# Reading a Nudix Hydrolase Surface Through One Binder's Rounds of Edits

The surface covered here is a mixed one: strand residues carrying charged and polar groups, bordered by loops that offer greasy side chains and exposed backbone. It belongs to a Nudix hydrolase domain-containing protein from Katanobacteria, and the sequence shown may be only one domain of it. The binder is a 71-residue minibinder that meets this surface with two helices. Every structure and every outcome below was computed; nothing was measured in a laboratory.

Target sequence: MNAEKIADHIAVAITKNKTGKVLIIERVRPERGYDSTHLTWAFPGGRLEVDESPEDAVVREVSDETGYTVVPLKKISERKHPQFDFYIYYVACDLDVTKIRPANEVHEVLSAKWVEPGDLLNYFETNLDPKVAKYLGVEVNKVDAK

Starting binder sequence: QDELERLLEALQEAFQQMINMVRRMYYASQARASRRGRRRRGRRMSDEEFERLIRFIQQMLQLMVEMILRQ

Predicted complex (target, then binder):
């Protein structure tokens, strides 16, 4: 099977605010993974559009899902997701507190929260990408707990 | 400058909690209706009313942020 058969390329934003918290969302209809894992809580993001960079996708998706404006800094990591049939880009972002817009996708998100990086594994059923964990300062043994 | 950014962050977080509460109320209402079929005559927020309320709250936040920044 060639790379053209992976239908979805997904970008997600790893956004930290001034107090060091990270943005996560709770989805209304979480997708279930191969091992019955659910993506109830996740970083905001979504599918890349045609000819869209991962950086542009996260700006658009965060705005559509939460109304927050983020500034992409760098791509932290990319990989085929180990539990889902999509390719994923992890983009580091800063929060631009001076700009907020009405969200367009009001039916996909149940809530949005700013959480301490050390609390992420209380919310996520999936393991963190190792480079994302390093970026956020999450201990390796918590990541390895799968 | 740092105080301004903290104010804006706190304001946005407070509005986010309000939005989260409205969303939970809306989706809890949807879940009850699905389980029992049609509700007796209870008022259920329509999808359009929910969308308008969320956008109104976000528009008010946007205006408050802009107004604070003009100071």
């Amino acid at each position: 099977m060639n790379a053209e058969k992976i239908a979805d390329h997904i970008a997600v934003a790893i956004t930290k605010n001034k107090t060091g918290k990270v943005l996560i969302i709770e989805r209304v209809r979480p997708e279930r993974g191969y091992d019955s894992t659910h993506l109830t809580w996740a970083f905001p993001g979504g599918r890349l559009e045609v000819d869209e960079s991962p950086e542009d996708a996260v700006v658009r998706e965060v705005s559509d899902e939460t109304g927050y404006t983020v500034v992409p800094l760098k791509k932290i990591s990319e990989r085929k997701h180990p539990q889902f049939d999509f390719y994923i880009y992890y983009v580091a972002c800063d929060l631009d507190v001076t700009k907020i817009r009405p969200a367009n996708e009001v039916h996909e998100v149940l809530s949005a929260k700013w959480v301490e990086p050390g609390d992420l594994l209380n919310y996520f059923e999936t393991n963190l990408d190792p480079k994302v964990a390093k970026y956020l300062g999450v201990e390796v043994n918590k990541v390895d707990a799968k | 400058q740092d105080e301004l950014e903290r104010l804006l962050e706190a304001l946005q977080e407070a509005f986010q909690q309000m939005i989260n509460m409205v969303r939970r109320m809306y989706y809890a209402s949807q879940a009850r209706a699905s389980r029992r079929g049609r509700r007796r005559r209870g008022r259920r927020m329509s999808d359009e009313e929910f969308e308008r309320l969320i956008r109104f709250i976000q528009q008010m936040l946007q205006l408050m942020v802009e107004m604070i920044l003009r100071q």

On the target, N17, K21, E26 and L110 to W114 lie in strands, while K18, T19, Y68 and the stretches V97 to V106 and V109 lie in loops. In the starting model, the binder's helix 1 ran along the strands, with E13 paired to the target's K21 and R24 to its E26. Helix 2 covered the loop from T98 to H107. Each round changed one or more binder residues in the best design so far, called the baseline.

## Round 1: I54V

I54V, on helix 2, was predicted to be tolerated: it ranked about level with the start, which stayed the baseline. I54 had packed against the target's V106, and V54 only grazed it. The binder's Y27 and D47 also lost contacts nearby. Valine is one carbon smaller but just as greasy, which may be why so little changed.

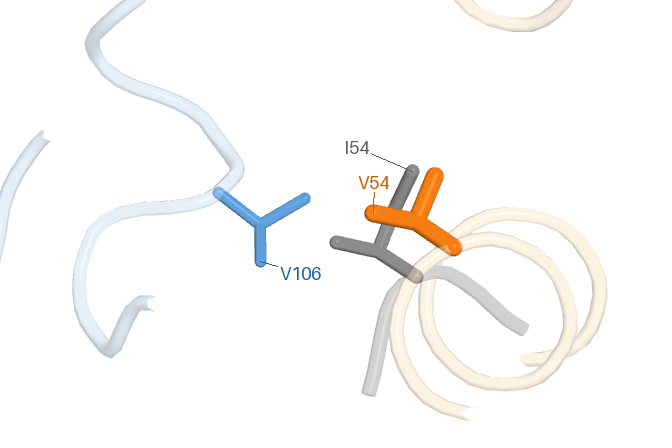
Close-up of I54V, with the old side chain in gray, the new one in orange and the target's V106 in blue. The close-ups each come from a single predicted structure, whose polar contacts are dashed; the text follows the consensus of the predictions, so the two can differ.

## Round 2: R23Q

R23Q, on helix 1, made no real difference to the predicted ranking, and the baseline stayed. The side chain of R23 had hydrogen-bonded to the backbone of the target's V109 and packed on V109 and L110. Q23 kept that hydrogen bond and the L110 contact. Glutamine is uncharged but still polar, so the positive charge was probably not essential here.

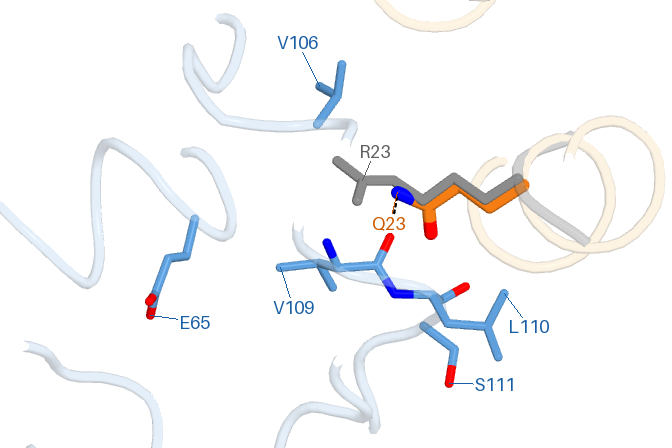
Close-up of R23Q, with the target's E65, V106, V109, L110 and S111.

## Round 3: Q12I

Q12I, on helix 1, ranked better and became the new baseline. Q12 had touched the target's Y68 and V97 while its side chain hydrogen-bonded to the backbone of V97. I12 gave up that bond but kept both contacts. Nearby, the binder's E9 gained hydrogen bonds to T19, while E5 exchanged its salt bridge with K18 for simple packing. A likely reason for the predicted gain is that a greasy side chain suits the aromatic and aliphatic pair of Y68 and V97 better than an amide does.

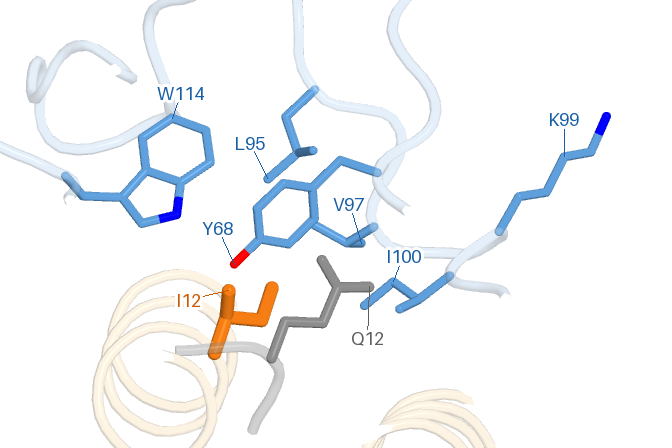
Close-up of Q12I, with the target's Y68, L95, V97, K99, I100 and W114.

## Round 4: I12L + E13R + R23S

I12L + E13R + R23S, all on helix 1, came out level with the baseline, which was kept. L12 still covered the target's Y68 and V97 and also reached I100. R13 lost the salt bridge that E13 had made with K21, as expected when two positive charges meet, but stayed against W114. S23 lost the hydrogen bond to the backbone of V109 and kept its L110 contact. With three swaps at once, gains and losses may have offset each other, and none can be judged alone.

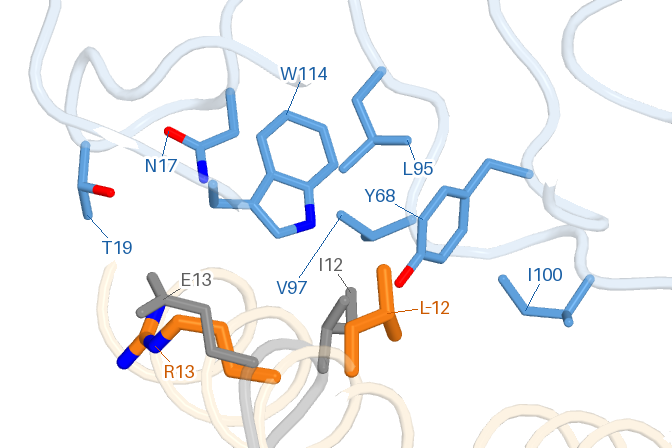
Close-up of I12L and E13R, with the target's N17, T19, Y68, L95, V97, I100 and W114.

## Round 5: R24H + Q62A

R24H + Q62A, one swap on each helix, was predicted to be tolerated as a pair, and the baseline did not move. R24 had formed a salt bridge with the target's E26 and packed on L110; H24 merely brushed L110. On helix 2, the side chain of Q62 had hydrogen-bonded to the backbone of T98 and I100, whereas A62 could only pack on I100. The binder's Q58 picked up a hydrogen bond to the backbone of A103, which may have softened the loss.

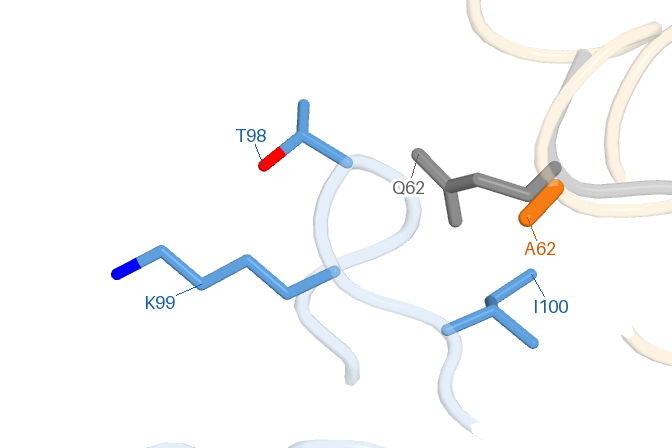
Close-up of Q62A, with the target's T98, K99 and I100.

## Round 6: E5H + Q16H

E5H + Q16H, both on helix 1, brought a large predicted loss, so the baseline stayed. E5 had packed on the target's K18. Q16 had hydrogen-bonded to Y68 and rested on Y68 and A112. With both histidines in place, the binder could no longer be modelled in a trustworthy position, so there are no new contacts to read. The pair leaves open which swap did the harm.

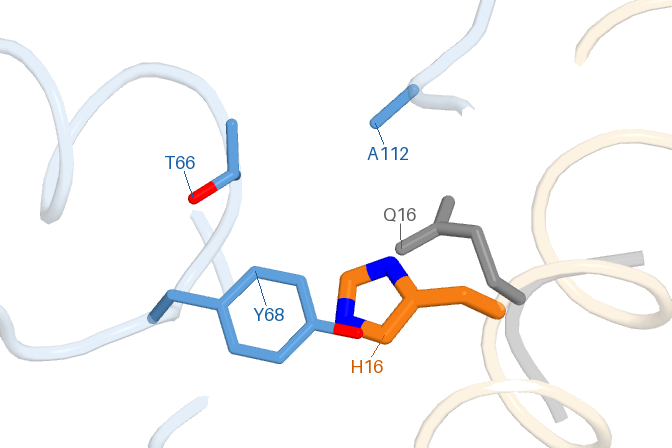
Close-up of Q16H, with the target's T66, Y68 and A112.

## Round 7: N20F + R24Y

N20F + R24Y, on helix 1, ranked far worse than the baseline, which was retained. The side chain of N20 had hydrogen-bonded to the backbone of the target's A112 and packed on S111, while R24 held its salt bridge with E26. Neither phenylalanine nor tyrosine carries a charge to pair with E26, and phenylalanine cannot replace the hydrogen bond of N20. Those losses may explain why the modelled placement became unreliable, but the two swaps cannot be separated.

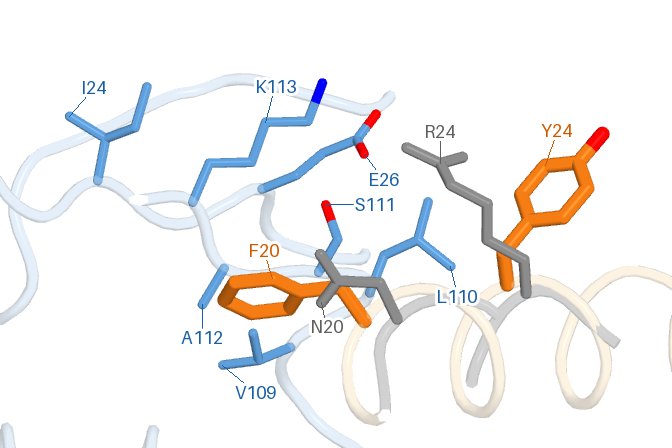
Close-up of N20F and R24Y laid onto the earlier design's pose, with the target's I24, E26, V109, L110, S111, A112 and K113.

## Round 8: L8E + E13K + N20R

L8E + E13K + N20R, again on helix 1, was predicted to be strongly damaging, and the baseline held. L8 had only grazed the target's V97. E13 had paired with K21 and packed on W114, and N20 had held S111 and the backbone of A112. No dependable placement emerged for the triple variant. A lysine at 13 would face the like charge of K21, a plausible contributor, though the shared result does not single out any swap.

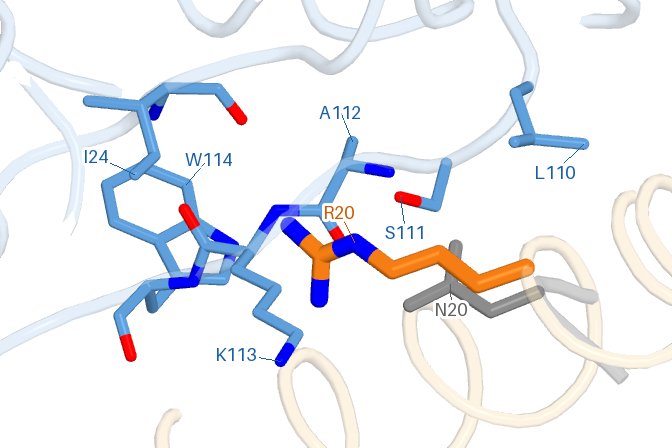
Close-up of N20R laid onto the earlier design's pose, with the target's I24, L110, S111, A112, K113 and W114.

## Round 9: N20A

N20A, a single swap on helix 1, carried a large predicted loss, and the baseline remained. N20 had packed on the target's S111 and hydrogen-bonded through its side chain to the backbone of A112. With alanine there, the model lost confidence in where the binder sat. This round isolates the position: asparagine is both small and polar, and neither alanine, phenylalanine nor arginine is both. That combination is probably what this spot needs.

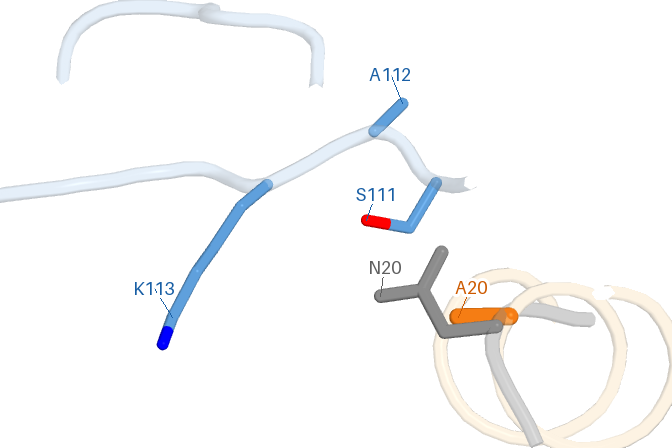
Close-up of N20A, with the target's S111, A112 and K113.

## Round 10: E5V + Y27H

E5V + Y27H, on helix 1, was predicted to be advantageous and became the new baseline. V5 kept the contact with the target's K18 that E5 had made. H27 still packed on V28, H107 and L110, but it lost the hydrogen bonds that Y27 had made to the backbone of V106 and H107. On paper that is a loss, so the listed contacts do not explain the better ranking, and the credit belongs to the pair.

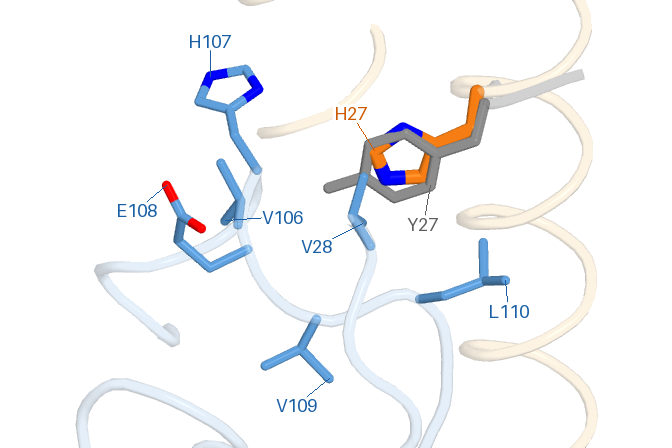
Close-up of Y27H, with the target's V28, V106, H107, E108, V109 and L110.

## Round 11: R24K + Q62N + V65I

R24K + Q62N + V65I, one swap on helix 1 and two on helix 2, gave a predicted gain and replaced the baseline. K24 preserved the salt bridge with the target's E26 and added a contact with L110. N62 kept a hydrogen bond to the backbone of I100, lost the one to T98 and packed on I100. I65 touched V97 and I100 only lightly. Elsewhere, R23 gained hydrogen bonds to the backbone of A103 and E105. The swaps largely preserved charge, polarity or greasiness, which may have helped, but they share the credit.

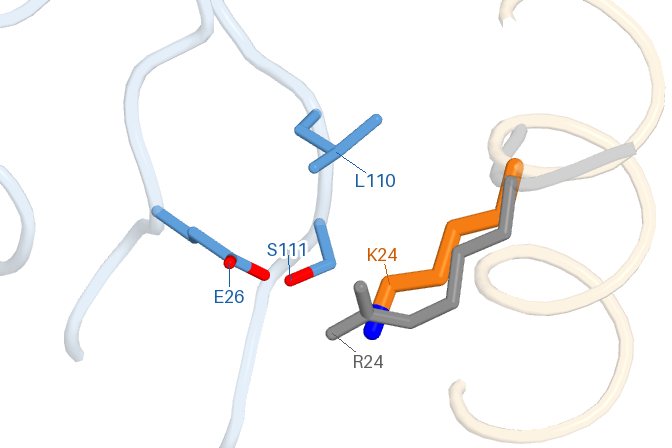
Close-up of R24K, with the target's E26, L110 and S111.

## Round 12: E9H + I12Y + H27W

E9H + I12Y + H27W, all on helix 1, ranked far worse, leaving the baseline in place. E9 had hydrogen-bonded to the target's N17 and T19 and to the backbone of K18 and T19; H9 kept only the bond to the backbone of K18. Y12 still packed on Y68 and V97 and added hydrogen bonds to the backbone of V97 and K99. W27 gained H107 but lost its bond to the backbone of V106. The thinned polar network around E9 may have mattered, though the trio cannot be untangled.

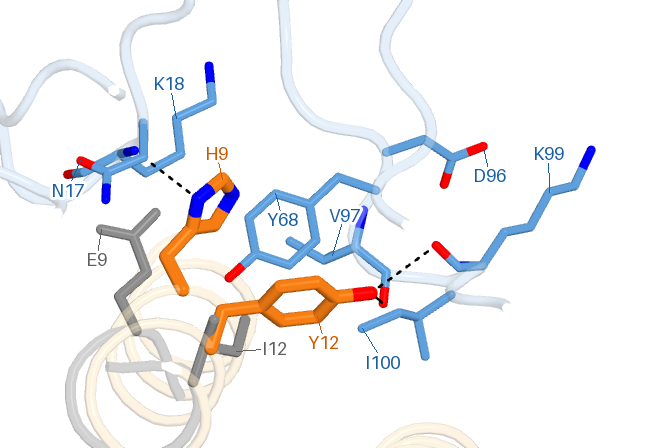
Close-up of E9H and I12Y, with the target's N17, K18, Y68, D96, V97, K99 and I100.

## Round 13: R23G + Y26V + L61M

R23G + Y26V + L61M, two swaps on helix 1 and one on helix 2, showed a plain predicted loss, and the baseline stayed. R23 had hydrogen-bonded to the backbone of the target's A103, E105 and V109; G23, with no side chain to offer, just skimmed L110. V26 lost the contact Y26 had made with V106, while M61 still packed on I100. The missing polar reach at 23 is a likely contributor, but not a proven one.

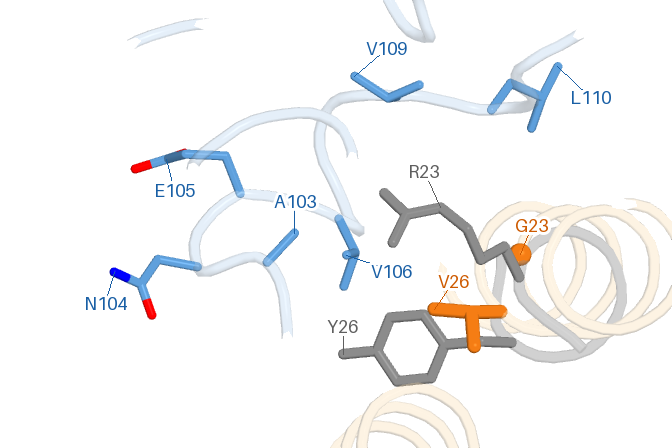
Close-up of R23G and Y26V, with the target's A103, N104, E105, V106, V109 and L110.

## Round 14: E9Q + E13W

E9Q + E13W, on helix 1, was predicted to be severely damaging, so the baseline was unchanged. Q9 kept a hydrogen bond to the target's N17 but lost those to T19 and to the backbone of K18 and T19. W13 held no lasting contact, giving up both the salt bridge with K21 and the packing on W114. Removing two negative charges beside K18 and K21 probably hurt, with the share of each swap unknown.

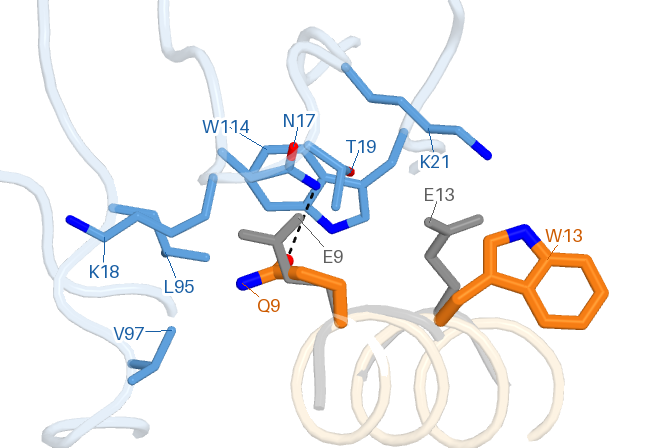
Close-up of E9Q and E13W, with the target's N17, K18, T19, K21, L95, V97 and W114.

## Round 15: A31E

A31E, near the end of helix 1, left the predicted ranking essentially where it was, and the baseline was kept. Neither A31 nor E31 made lasting contact with the target. A few contacts shifted elsewhere, including the loss of R23's hydrogen bond to the backbone of A103. A position facing away from the target would be expected to accept such a change.

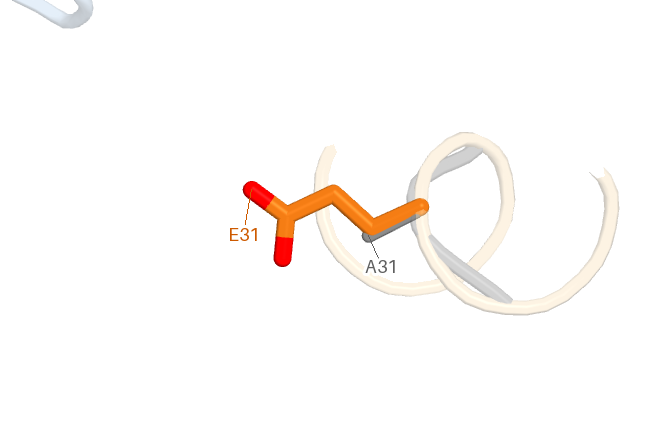
Close-up of A31E, with no target residue close enough to be drawn.

## Round 16: E9L + R55K + N62M

E9L + R55K + N62M, one swap on helix 1 and two on helix 2, ranked worse than the baseline, which stayed. L9 packed on the target's N17 and K18 but lost every hydrogen bond E9 had made. K55 kept R55's contact with P102. M62 still packed on I100 without N62's hydrogen bond to its backbone. Replacing polar groups with greasy ones at 9 and 62 may account for the loss, though not in known proportions.

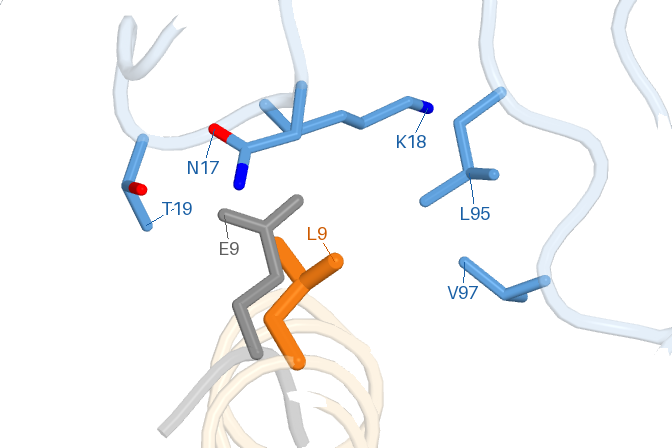
Close-up of E9L, with the target's N17, K18, T19, L95 and V97.

## Round 17: A31E + D47N

A31E + D47N, one swap on each helix, was predicted to be neutral, and the baseline carried on. Neither position had held steady contact with the target in the baseline, and neither replacement gained any. D47N removed a negative charge, apparently at no predicted cost, as might be expected away from the interface.

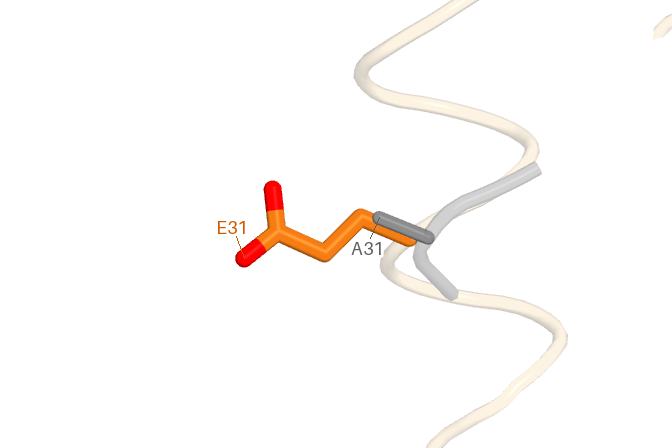
Close-up of A31E, with no target residue close enough to be drawn.

## Round 18: R23Y

R23Y, a single swap on helix 1, ranked worse, and the baseline stood. R23 had hydrogen-bonded to the backbone of the target's A103, E105 and V109. Y23 instead packed on P102, A103, N104 and V106, and the whole binder shifted. E13 then lost its salt bridge with K21, and I12 its contact with Y68. The bulky aromatic ring may have gained its local packing at the expense of better contacts elsewhere.

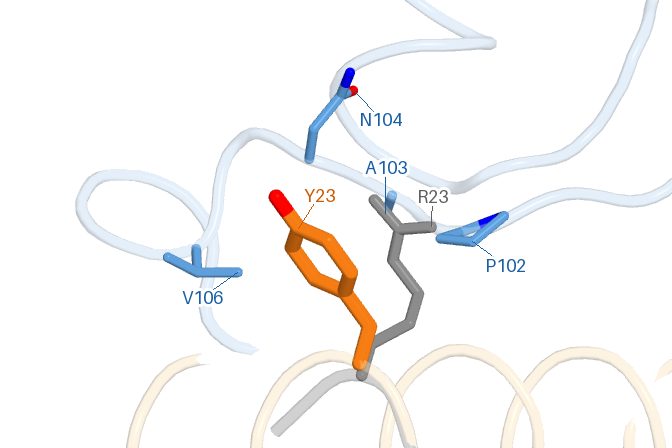
Close-up of R23Y, with the old binder laid onto the new pose and the target's P102, A103, N104 and V106.

## The best design and what this target wants

The best design was the one from round 11, carrying E5V, Q12I, R24K, Y27H, Q62N and V65I. It ranked far better than the start, with a confidently modelled interface. Whether it binds in reality is unknown.

Final binder sequence: QDELVRLLEALIEAFQQMINMVRKMYHASQARASRRGRRRRGRRMSDEEFERLIRFIQQMLNLMIEMILRQ

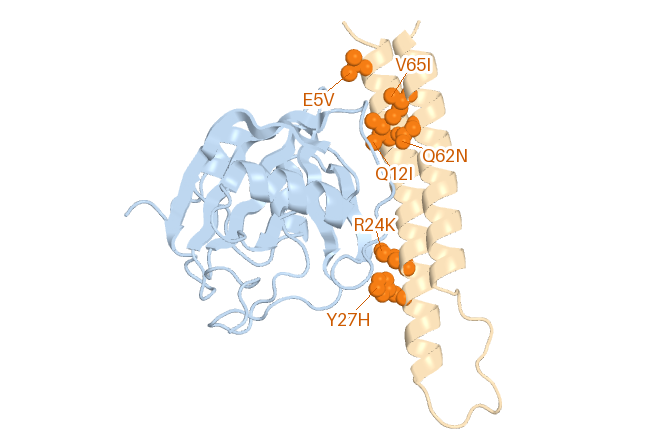
The whole final complex, with the target in pale blue, the binder in pale orange and the side chains that differ from the start as orange spheres.

The predictions favor a first helix that matches the strands residue by residue. The clearest lesson is at 20, where a small polar asparagine sits against the target's S111 and A112: alanine alone was enough for a large predicted loss. At 12, facing Y68 and V97, a greasy side chain is favored; isoleucine helped on its own, and leucine was tolerated in company.

The predictions also lean toward a glutamate at 9, near N17, K18 and T19, since every round that replaced it ranked worse, though always alongside other swaps. Glutamate at 13 suits K21 on charge, but the evidence is mixed: arginine was tolerated within one group, while lysine and tryptophan appeared in groups that failed. At 24, a positive charge pairs naturally with E26, yet histidine was tolerated in a pair, so that salt bridge may be helpful rather than essential.

Position 23 favors a polar side chain that reaches the target's loop backbone. Glutamine was tolerated in an earlier baseline, while tyrosine alone ranked worse in the later one. On helix 2, greasy residues at 54 and 61 suit the loop around P102, V106 and I100, and 62 seems to do well with a small polar asparagine, though that was never tested alone.

What the predictions advise against is changing 20, putting a bulky aromatic at 23, or trading the polar contacts at 9 for grease. Positions 31 and 47, away from the interface, appear free to vary.